Side-chain changes in a nanobody against a serine hydrolase domain-containing protein

The nanobody covered a surface of helices and adjoining loops on a serine hydrolase domain-containing protein from uncultured Acetatifactor sp. This surface combined a tryptophan and small nonpolar residues with arginines and glutamates. All structures and outcomes were computed rather than measured, so every effect on binding should be read as a prediction.

Target sequence: MRDYRCSGSSPALAGRIQEKLEGIVREKKTAAACAAVCGPGGLLAAACAGTRGFEDSLARVDDLYNVGSVSKIYVTAAVMKLVQEGRVCLDEPVRRYLPRWKLADARCREITVRMLLNHSSGIPGTNLHDHLAPEEGEDLFTGRYRNTPAYWQTVKLRARPGSFSGYCNDGFDLAAEVVEAVTWEPYIRWLREQITGPAGLFSVGVGRRLAEGYVKVSCRGAEPGTEPEKGRLPVNGREKGKA

Starting nanobody: QVQLQESGGGLVQAGGSLRLSCAASGNTDEITDVGWYRQAPGKERELVASIINGELIYYADSVKGRFTISRDNAKNTVYLQMNSLKPEDTAVYYCAARIQLPGGSSRDGEAFTTYWGQGTQVTVSS

Predicted starting complex, target first:
């Protein structure tokens, strides 16, 4: 029961953290909040507040939480493992691995895998339109992160590839597609088999039933590790105040 | 639609060789990637070798130096030459051909359409 809402070697710290999180849930009108503090000797405190989305069930410290762009570390790890294995070269064009991907702007041929990871591709941002309204039976976490050819034809590069750093979610989604092209596996499955599973990170994944929202989340990334991290609501836990 | 038919499997002694063939028919011009998988009893299917975009060749560590994948586009055929076979190579081998979707389907999220053969048994005896 204590691992339910609080955990760690310092129960007093976990309790104080939980009180802060309860205030945040109340003030921000969000479904849940979770936080953890670690030190050299391991987990000092973890706590959570709120509920699992629209249901009245209480959030737990051992739930999976959507961590947003923190999930980019898993995409990076996957690409870098393929680089280590000699299957991807950071300085080759993305089109070497994804020959059917293109923009109307021919400079897309200059965009390298490295430019996806360091945000220097010139691709302007995030496509929310293709990811906001799942149809019945669709799984946001496994089926909806790729951008359509129609979307890519609308993209205007903000800068010459490699010349300027501008944060770009679509670039990391494309990097996940490179992983899938090279491995012939869904990104999340390959990540689990090759990286998070061997590392003992069994709480990393997608497709959990958590609070509903309408804002795109890092469904192309992985869930948090074995220790809970502070995070946002799940993909369907609407950022605009819907719990 | 693409149909794949494997041939060339069978029983062989350790150290021997086999050449698997995979004939593709149907709408084959759109195929961008080809590969061979295998599945041993009680194990998950694993990618053994692939050619991506006609250029990028991959081999699993367990078969590097012993297996060679190739593709004859004029004959729409993918080959897997297997030399120095070991008992642990015993498996059902599946040919795969893949069409990369140009940005995927907007609603189903697949990056690729993958076509599979029915499989051919390779048994390597001690």
């Amino acid at each position: 029961m204590r691992d339910y809402r609080c955990s760690g070697s310092s129960p007093a710290l976990a309790g104080r953290i939980q009180e802060k999180l309860e205030g945040i849930v109340r003030e921000k009108k969000t479904a849940a909040a979770c936080a953890a503090v670690c030190g050299p000797g391991g987990l000092l405190a973890a706590a959570c507040a709120g509920t699992r989305g629209f249901e009245d069930s209480l959030a737990r410290v051992d739930d999976l939480y959507n961590v947003g762009s923190v999930s980019k570390i898993y995409v990076t790890a996957a690409v870098m493992k393929l680089v280590q294995e000699g299957r991807v070269c950071l300085d080759e064009p993305v089109r070497r691995y994804l020959p059917r991907w293109k923009l109307a702007d021919a400079r897309c041929r200059e965009i390298t895998v490295r430019m996806l990871l360091n945000h220097s591709s010139g691709i302007p941002g995030t496509n929310l339109h293709d990811h906001l309204a799942p149809e019945e039976g669709e799984d946001l976490f496994t089926g909806r992160y790729r951008n359509t050819p129609a979307y890519w034809q609308t993209v205007k590069l903000r800068a010459r590839p490699g010349s300027f750093s501008g944060y770009c979610n679509d670039g990391f989604d494309l990097a996940a597609e490179v992983v899938e092209a090279v491995t012939w596996e869904p990104y999340i499955r390959w990540l689990r088999e090759q990286i998070t599973g061997p590392a003992g990170l069994f709480s990393v994944g997608v497709g959990r039933r958590l609070a509903e929202g309408y804002v795109k989340v890092s469904c192309r990334g992985a869930e948090p590790g074995t220790e809970p991290e502070k995070g946002r609501l799940p993909v369907n836990g609407r950022e605009k105040g819907k719990a | 639609q693409v149909q794949l038919q494997e041939s060339g499997g069978g029983l062989v002694q350790a150290g021997g060789s086999l050449r698997l063939s995979c004939a593709a028919s149907g709408n084959t011009d759109e195929i961008t990637d080809v590969g061979w998988y295998r599945q041993a009893p009680g194990k998950e299917r694993e990618l053994v070798a692939s050619i991506i975009n006609g250029e990028l060749i991959y081999y699993a560590d367990s078969v590097k130096g012993r297996f060679t994948i190739s593709r004859d586009n004029a004959k729409n055929t993918v080959y897997l030459q297997m030399n120095s076979l070991k008992p642990e190579d015993t498996a059902v081998y599946y040919c795969a051909a893949r069409i990369q979707l140009p940005g995927g389907s907007s609603r189903d999220g697949e990056a690729f359409t993958t076509y599979w053969g029915q499989g051919t048994q390779v048994t390597v005896s001690s």

Residues were numbered sequentially along each chain, without an antibody numbering scheme. In the starting model, binder residues D33, Y37, L47, S50, A96 and R98 gathered around target W184. CDR2 lay against target R87, R96, Y97, P99 and V182, while CDR3 reached from target Y97 and R100 across to P149, E180 and A181. Each round altered the working design, meaning the best design up to that point.

1. Relative to the starting design, N53T in CDR2 made the predicted interaction with the target weaker. The asparagine had packed against target P99. Threonine kept that contact, touched target Y97 and hydrogen-bonded to the backbone of target R96, while binder T32 lost its contact with target R100. The branched side chain may have disturbed the neighbouring loop, although the contacts did not clearly explain the decline. N53 was retained.

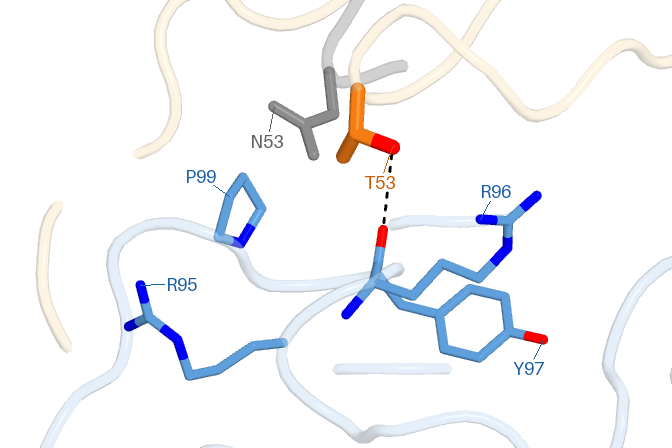
N53T beside target R95, R96, Y97 and P99, with the old side chain in gray, the new one in orange and target residues in blue. Throughout, dashed lines are the polar contacts of just the one model drawn; the discussion ignores those that don't recur across predictions.

2. Modelled engagement of the target by the R107S variant persisted essentially unchanged. Neither arginine nor serine made a lasting target contact at this CDR3 position, which suggested that its charge and length mattered little. Binder T32 picked up a contact with target P99 without evident benefit, and the change was not adopted.

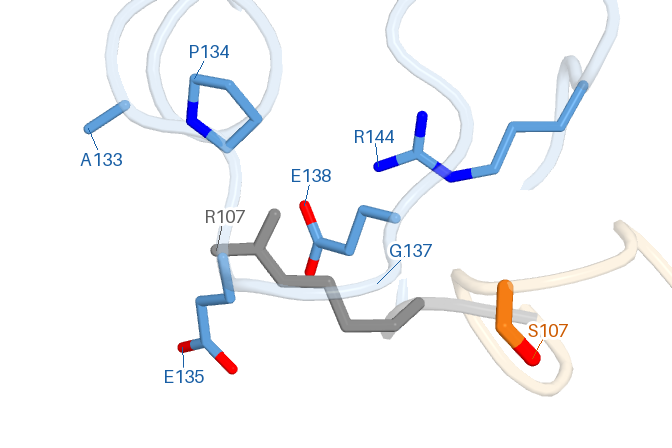
R107S with target P134, E135, E138 and R144.

3. As a result of R98M in CDR3, predicted affinity decreased sharply. The arginine had packed against target A181 and W184 and hydrogen-bonded to the A181 backbone, whereas the variant could not be placed reliably on the target. Methionine is also long and flexible but cannot donate a side-chain hydrogen bond, so the arginine's polar tip was probably important. R98 was retained.

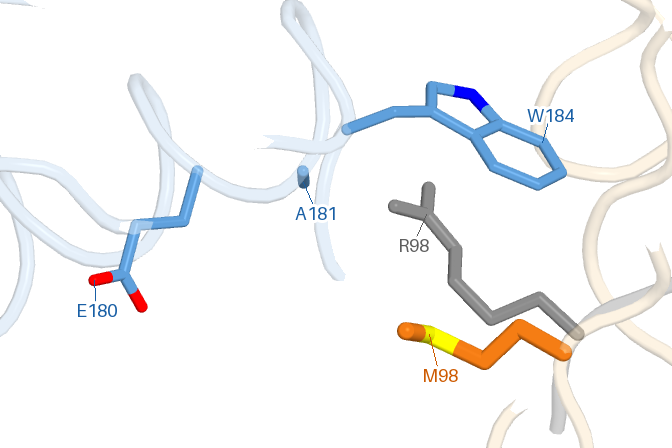
R98M, laid onto the earlier design's pose, with target E180, A181 and W184.

4. Compared with the working design, R98V made the computed interaction much weaker. Again no dependable binding arrangement emerged. Short, branched valine presumably offered neither the reach to lie along target W184 nor a donor for the backbone of target A181. It was discarded.

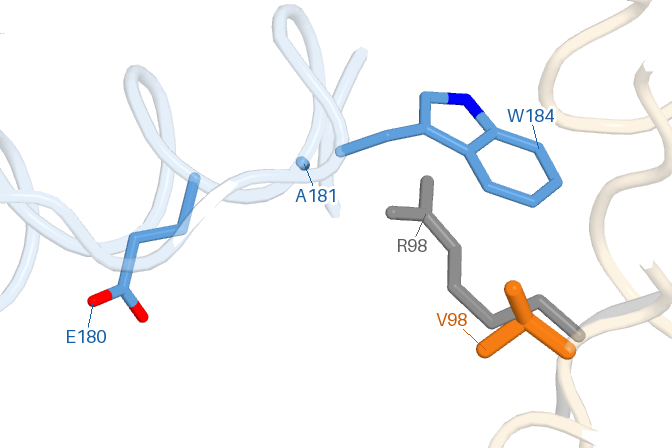
R98V, laid onto the earlier design's pose, with target E180, A181 and W184.

5. Predicted engagement by the I52L variant intensified. Isoleucine at this CDR2 position had packed only against target V182, whereas leucine also reached target Y97 and A181. Binder G103 additionally formed a backbone hydrogen bond with target R100. Moving the branch point outward may have suited this nonpolar patch, though the added contacts were not necessarily the cause. I52L entered the working design.

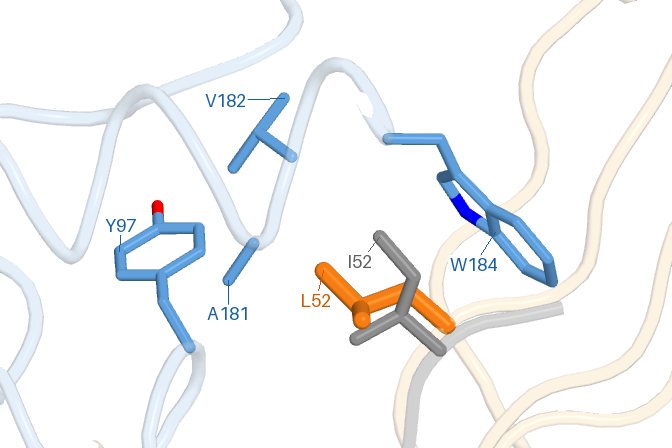
I52L with target Y97, A181, V182 and W184.

6. With N53F and Y58M in CDR2 and S106D in CDR3, expected affinity fell steeply. Beforehand, binder N53 had packed on target P99 and by now also hydrogen-bonded to the backbone of target R96. Binder Y58 had rested on target R87, and S106 had no consistent partner. The variant's position on the target was uncertain. A bulky phenylalanine without a hydrogen-bonding group could have been responsible, but the three effects could not be separated, and none of the changes was kept.

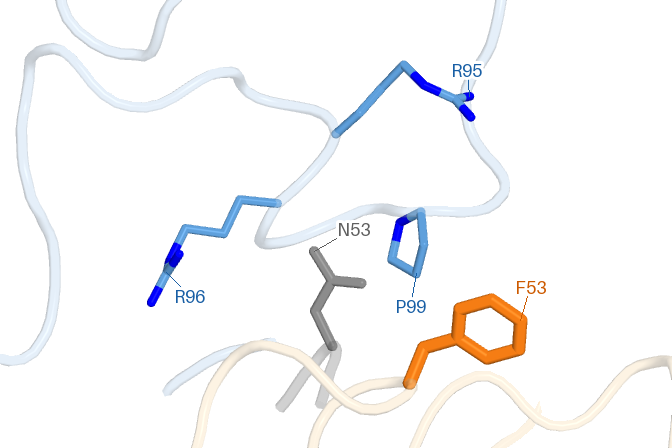
N53F with target R95, R96 and P99.

7. Relative to the working design, S105R in CDR3 made the predicted interaction stronger. Serine had formed a hydrogen bond to target E177. Arginine formed salt bridges with target E177 and E180, packed against target Y145 and E177, and made a backbone-to-backbone hydrogen bond with target N147. Binder T32 also gained contact with target P99. A long, positive side chain appeared well matched to the two glutamates, and S105R was carried forward.

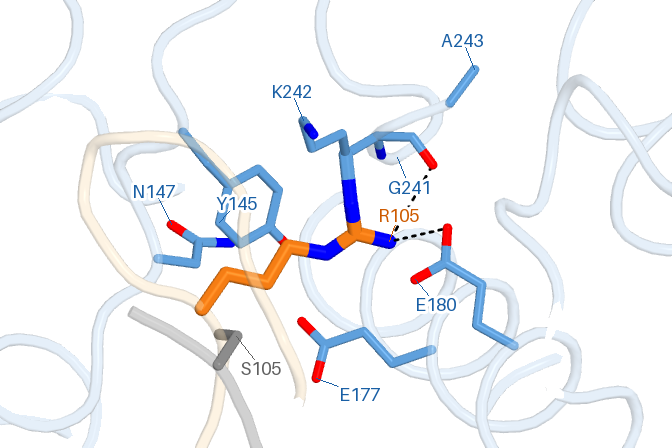
S105R with target Y145, N147, E177 and E180.

8. Computed engagement by the A111R variant stayed about the same. Alanine at this CDR3 position had only grazed target E180, while arginine packed against target E177 and formed a salt bridge with it. Because binder R105 already paired with that glutamate, a second positive charge may have added little. The working design was left as it was.

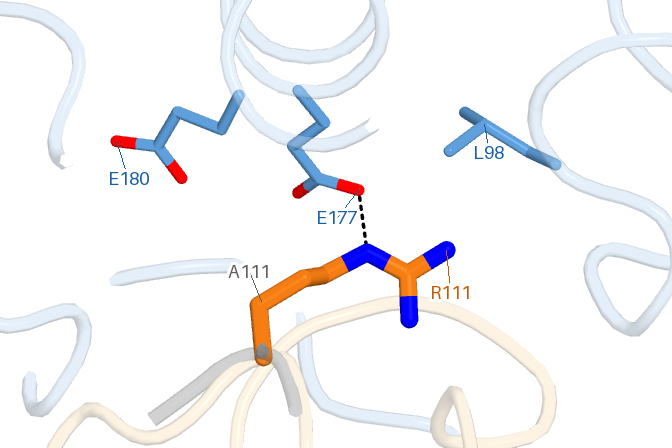
A111R with target L98, E177 and E180.

9. As a result of Y58N in CDR2 together with A111R and T114W in CDR3, predicted affinity increased. N58 preserved the tyrosine's packing on target R87 and added a hydrogen bond to it. W114 packed against target W184, where threonine had made no sustained target contact, while binder A96 lost its contact with W184. R111 paired with target E177, and binder R105 released that residue but kept target E180. Binder P102 also gained packing on target P149. Since A111R alone had been neutral, the benefit plausibly involved the new hydrogen bond, the aromatic packing or the combination, but no single change could be credited. All three were carried forward.

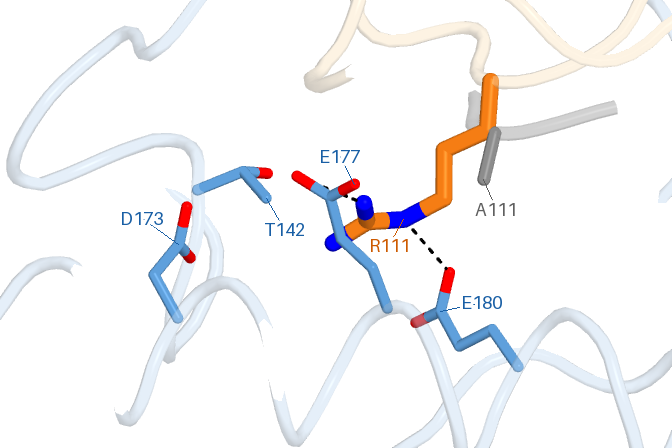
A111R with target T142, D173, E177 and E180.

10. Against the updated working design, Y115W in CDR3 made the modelled interaction neither stronger nor weaker. The nanobody shifted on the target, but neither aromatic residue held a regular contact with it. The larger ring apparently had nothing to pack against across the interface, and Y115 remained.

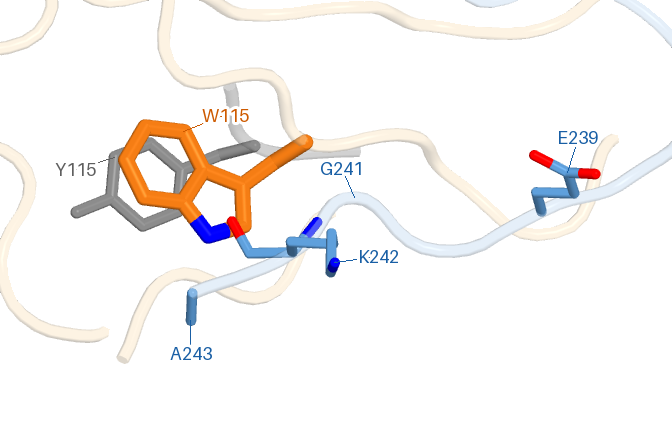
Y115W with target E239, G241, K242 and A243.

11. Predicted engagement by the E55Q variant was essentially unaltered. The salt bridge from this CDR2 position to target R96 became a hydrogen bond, and binder R107 came close to the similarly charged target R144. A neutral polar partner therefore seemed adequate for R96, perhaps because water weakens ion pairs at a protein's surface. E55 stayed in place.

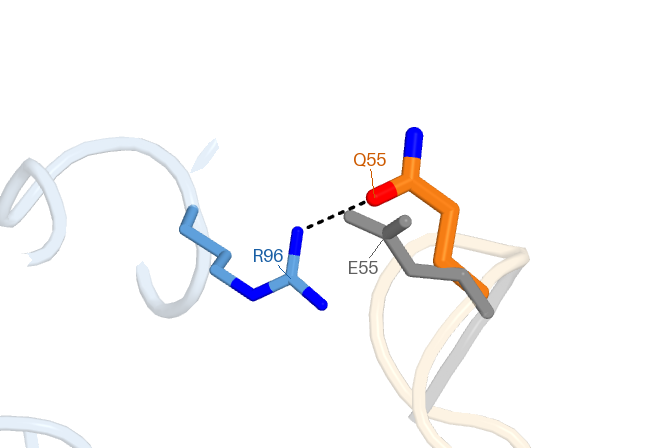
E55Q with target R96.

12. Following D33L in CDR1, expected affinity decreased greatly. Aspartate had packed against target W184, and the leucine variant yielded no trustworthy model of the complex. That contact alone did not explain the loss, since leucine usually packs well on tryptophan. The aspartate's charge or small size may have helped to organize nearby binder side chains. D33 was retained.

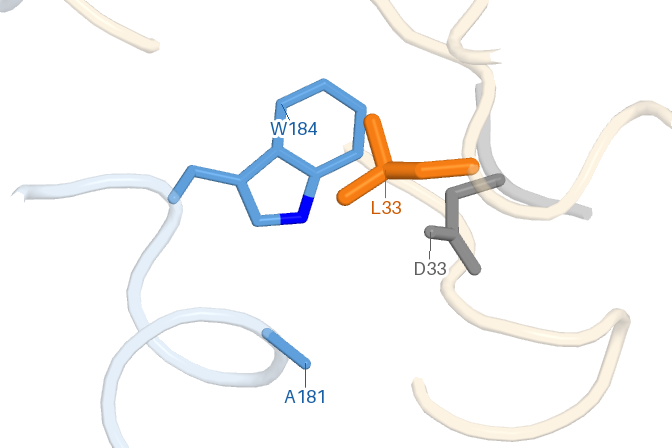
D33L, laid onto the earlier design's pose, with target A181 and W184.

13. Relative to the working design, L56I in CDR2 left the predicted interaction about as strong. Both isomers packed against target R96 and Y97, suggesting that this site accepted a medium-sized nonpolar residue regardless of where it branched. The change was not taken up.

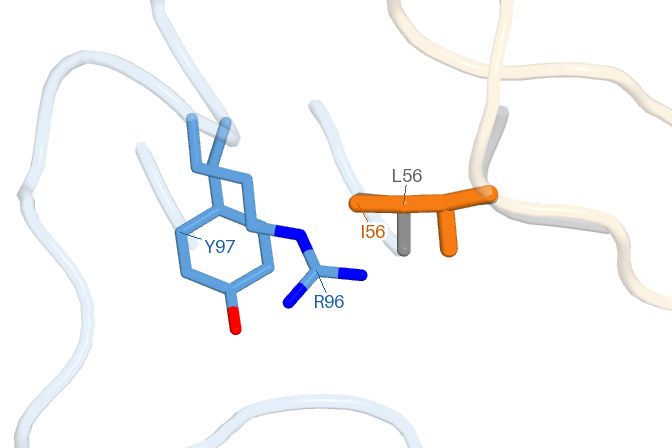
L56I with target R96 and Y97.

14. In the variant combining N58Y in CDR2 with R98G and F112Y in CDR3, modelled engagement waned drastically. Binder N58 had hydrogen-bonded to target R87, binder R98 had linked target W184 and the A181 backbone, and binder F112 had packed on target A181. No convincing placement was found for the variant. Removing the arginine side chain was the likeliest cause, given rounds 3 and 4, although the other two changes may have contributed. All three were dropped.

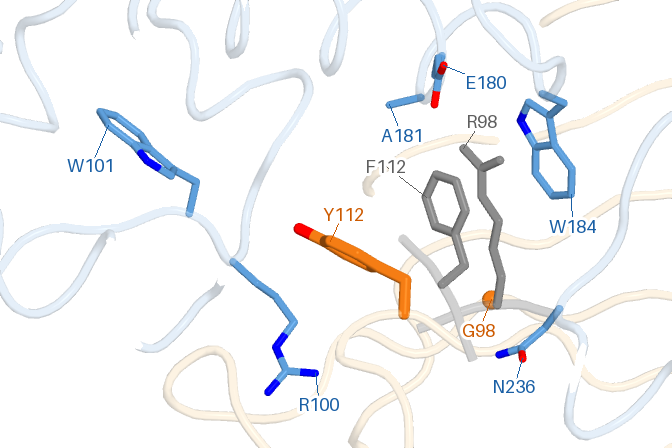
F112Y and R98G, laid onto the earlier design's pose, with target R100, E180, A181 and W184.

15. As a result of R98Y, predicted affinity dropped severely. The model again failed to settle on a reliable complex. Tyrosine offers both a flat surface and a hydrogen-bond donor, but its rigid, uncharged side chain probably could not reproduce the way arginine lay on target W184 while reaching the backbone of target A181. R98 was kept.

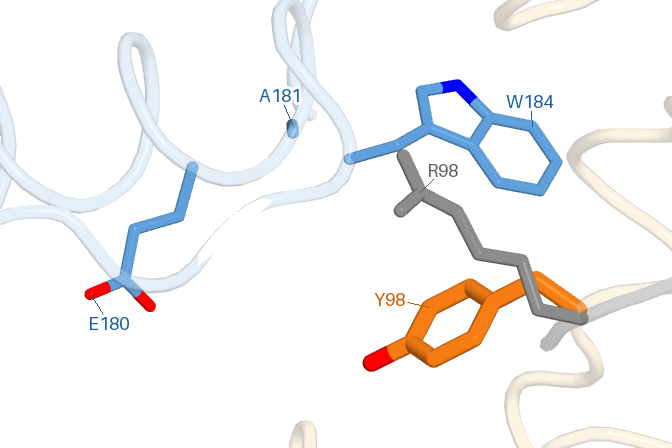
R98Y, laid onto the earlier design's pose, with target E180, A181 and W184.

16. Compared with the working design, L52V made the computed interaction neither stronger nor weaker. Leucine had packed against target Y97, A181 and V182, whereas valine touched target W184 instead. That contact may have compensated, but the contacts alone did not explain why valine matched leucine here when isoleucine had fallen short in an earlier background. L52 remained.

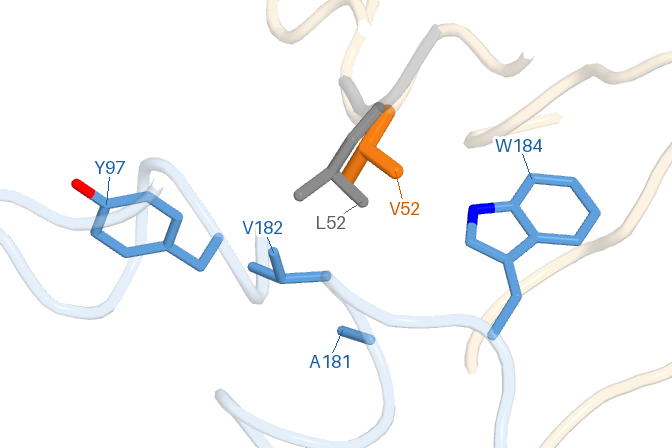
L52V with target Y97, A181, V182 and W184.

The best design overall was the one reached in round 9, carrying I52L, Y58N, S105R, A111R and T114W. It was predicted to bind far better than the starting nanobody, and its interface was modelled with confidence.

Final nanobody: QVQLQESGGGLVQAGGSLRLSCAASGNTDEITDVGWYRQAPGKERELVASILNGELINYADSVKGRFTISRDNAKNTVYLQMNSLKPEDTAVYYCAARIQLPGGRSRDGERFTWYWGQGTQVTVSS

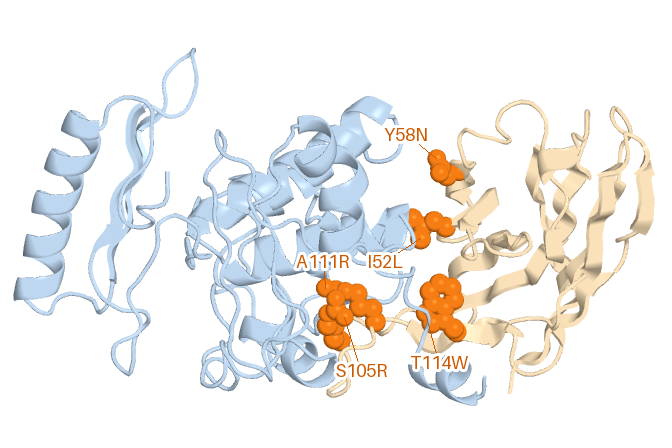
The whole final complex, with the target in pale blue, the binder in pale orange and side chains that differ from the start as orange spheres.

The predictions favored an interface built around target W184 and A181. Binder R98 bridged the two, while D33, Y37, L47, S50 and W114 surrounded the tryptophan and F112 covered the alanine. Beside them, the nonpolar patch of target Y97, A181 and V182 suited leucine at binder position 52, with valine a comparable alternative. The acidic pair E177 and E180 on the target favored arginine at binder position 105, whereas arginine at 111 improved the design only as part of a set with N58 and W114.

Along the target's basic edge, the models favored asparagine at binder position 53 and accommodated asparagine at 58 against target R87. Target R96 accepted either glutamate or glutamine at binder position 55, and either leucine or isoleucine at 56. The predictions argued most strongly against replacing binder R98 or putting leucine in place of binder D33, and less strongly against threonine at 53. The changes tried at binder positions 107 and 115, which lacked lasting target contacts, brought no predicted gain.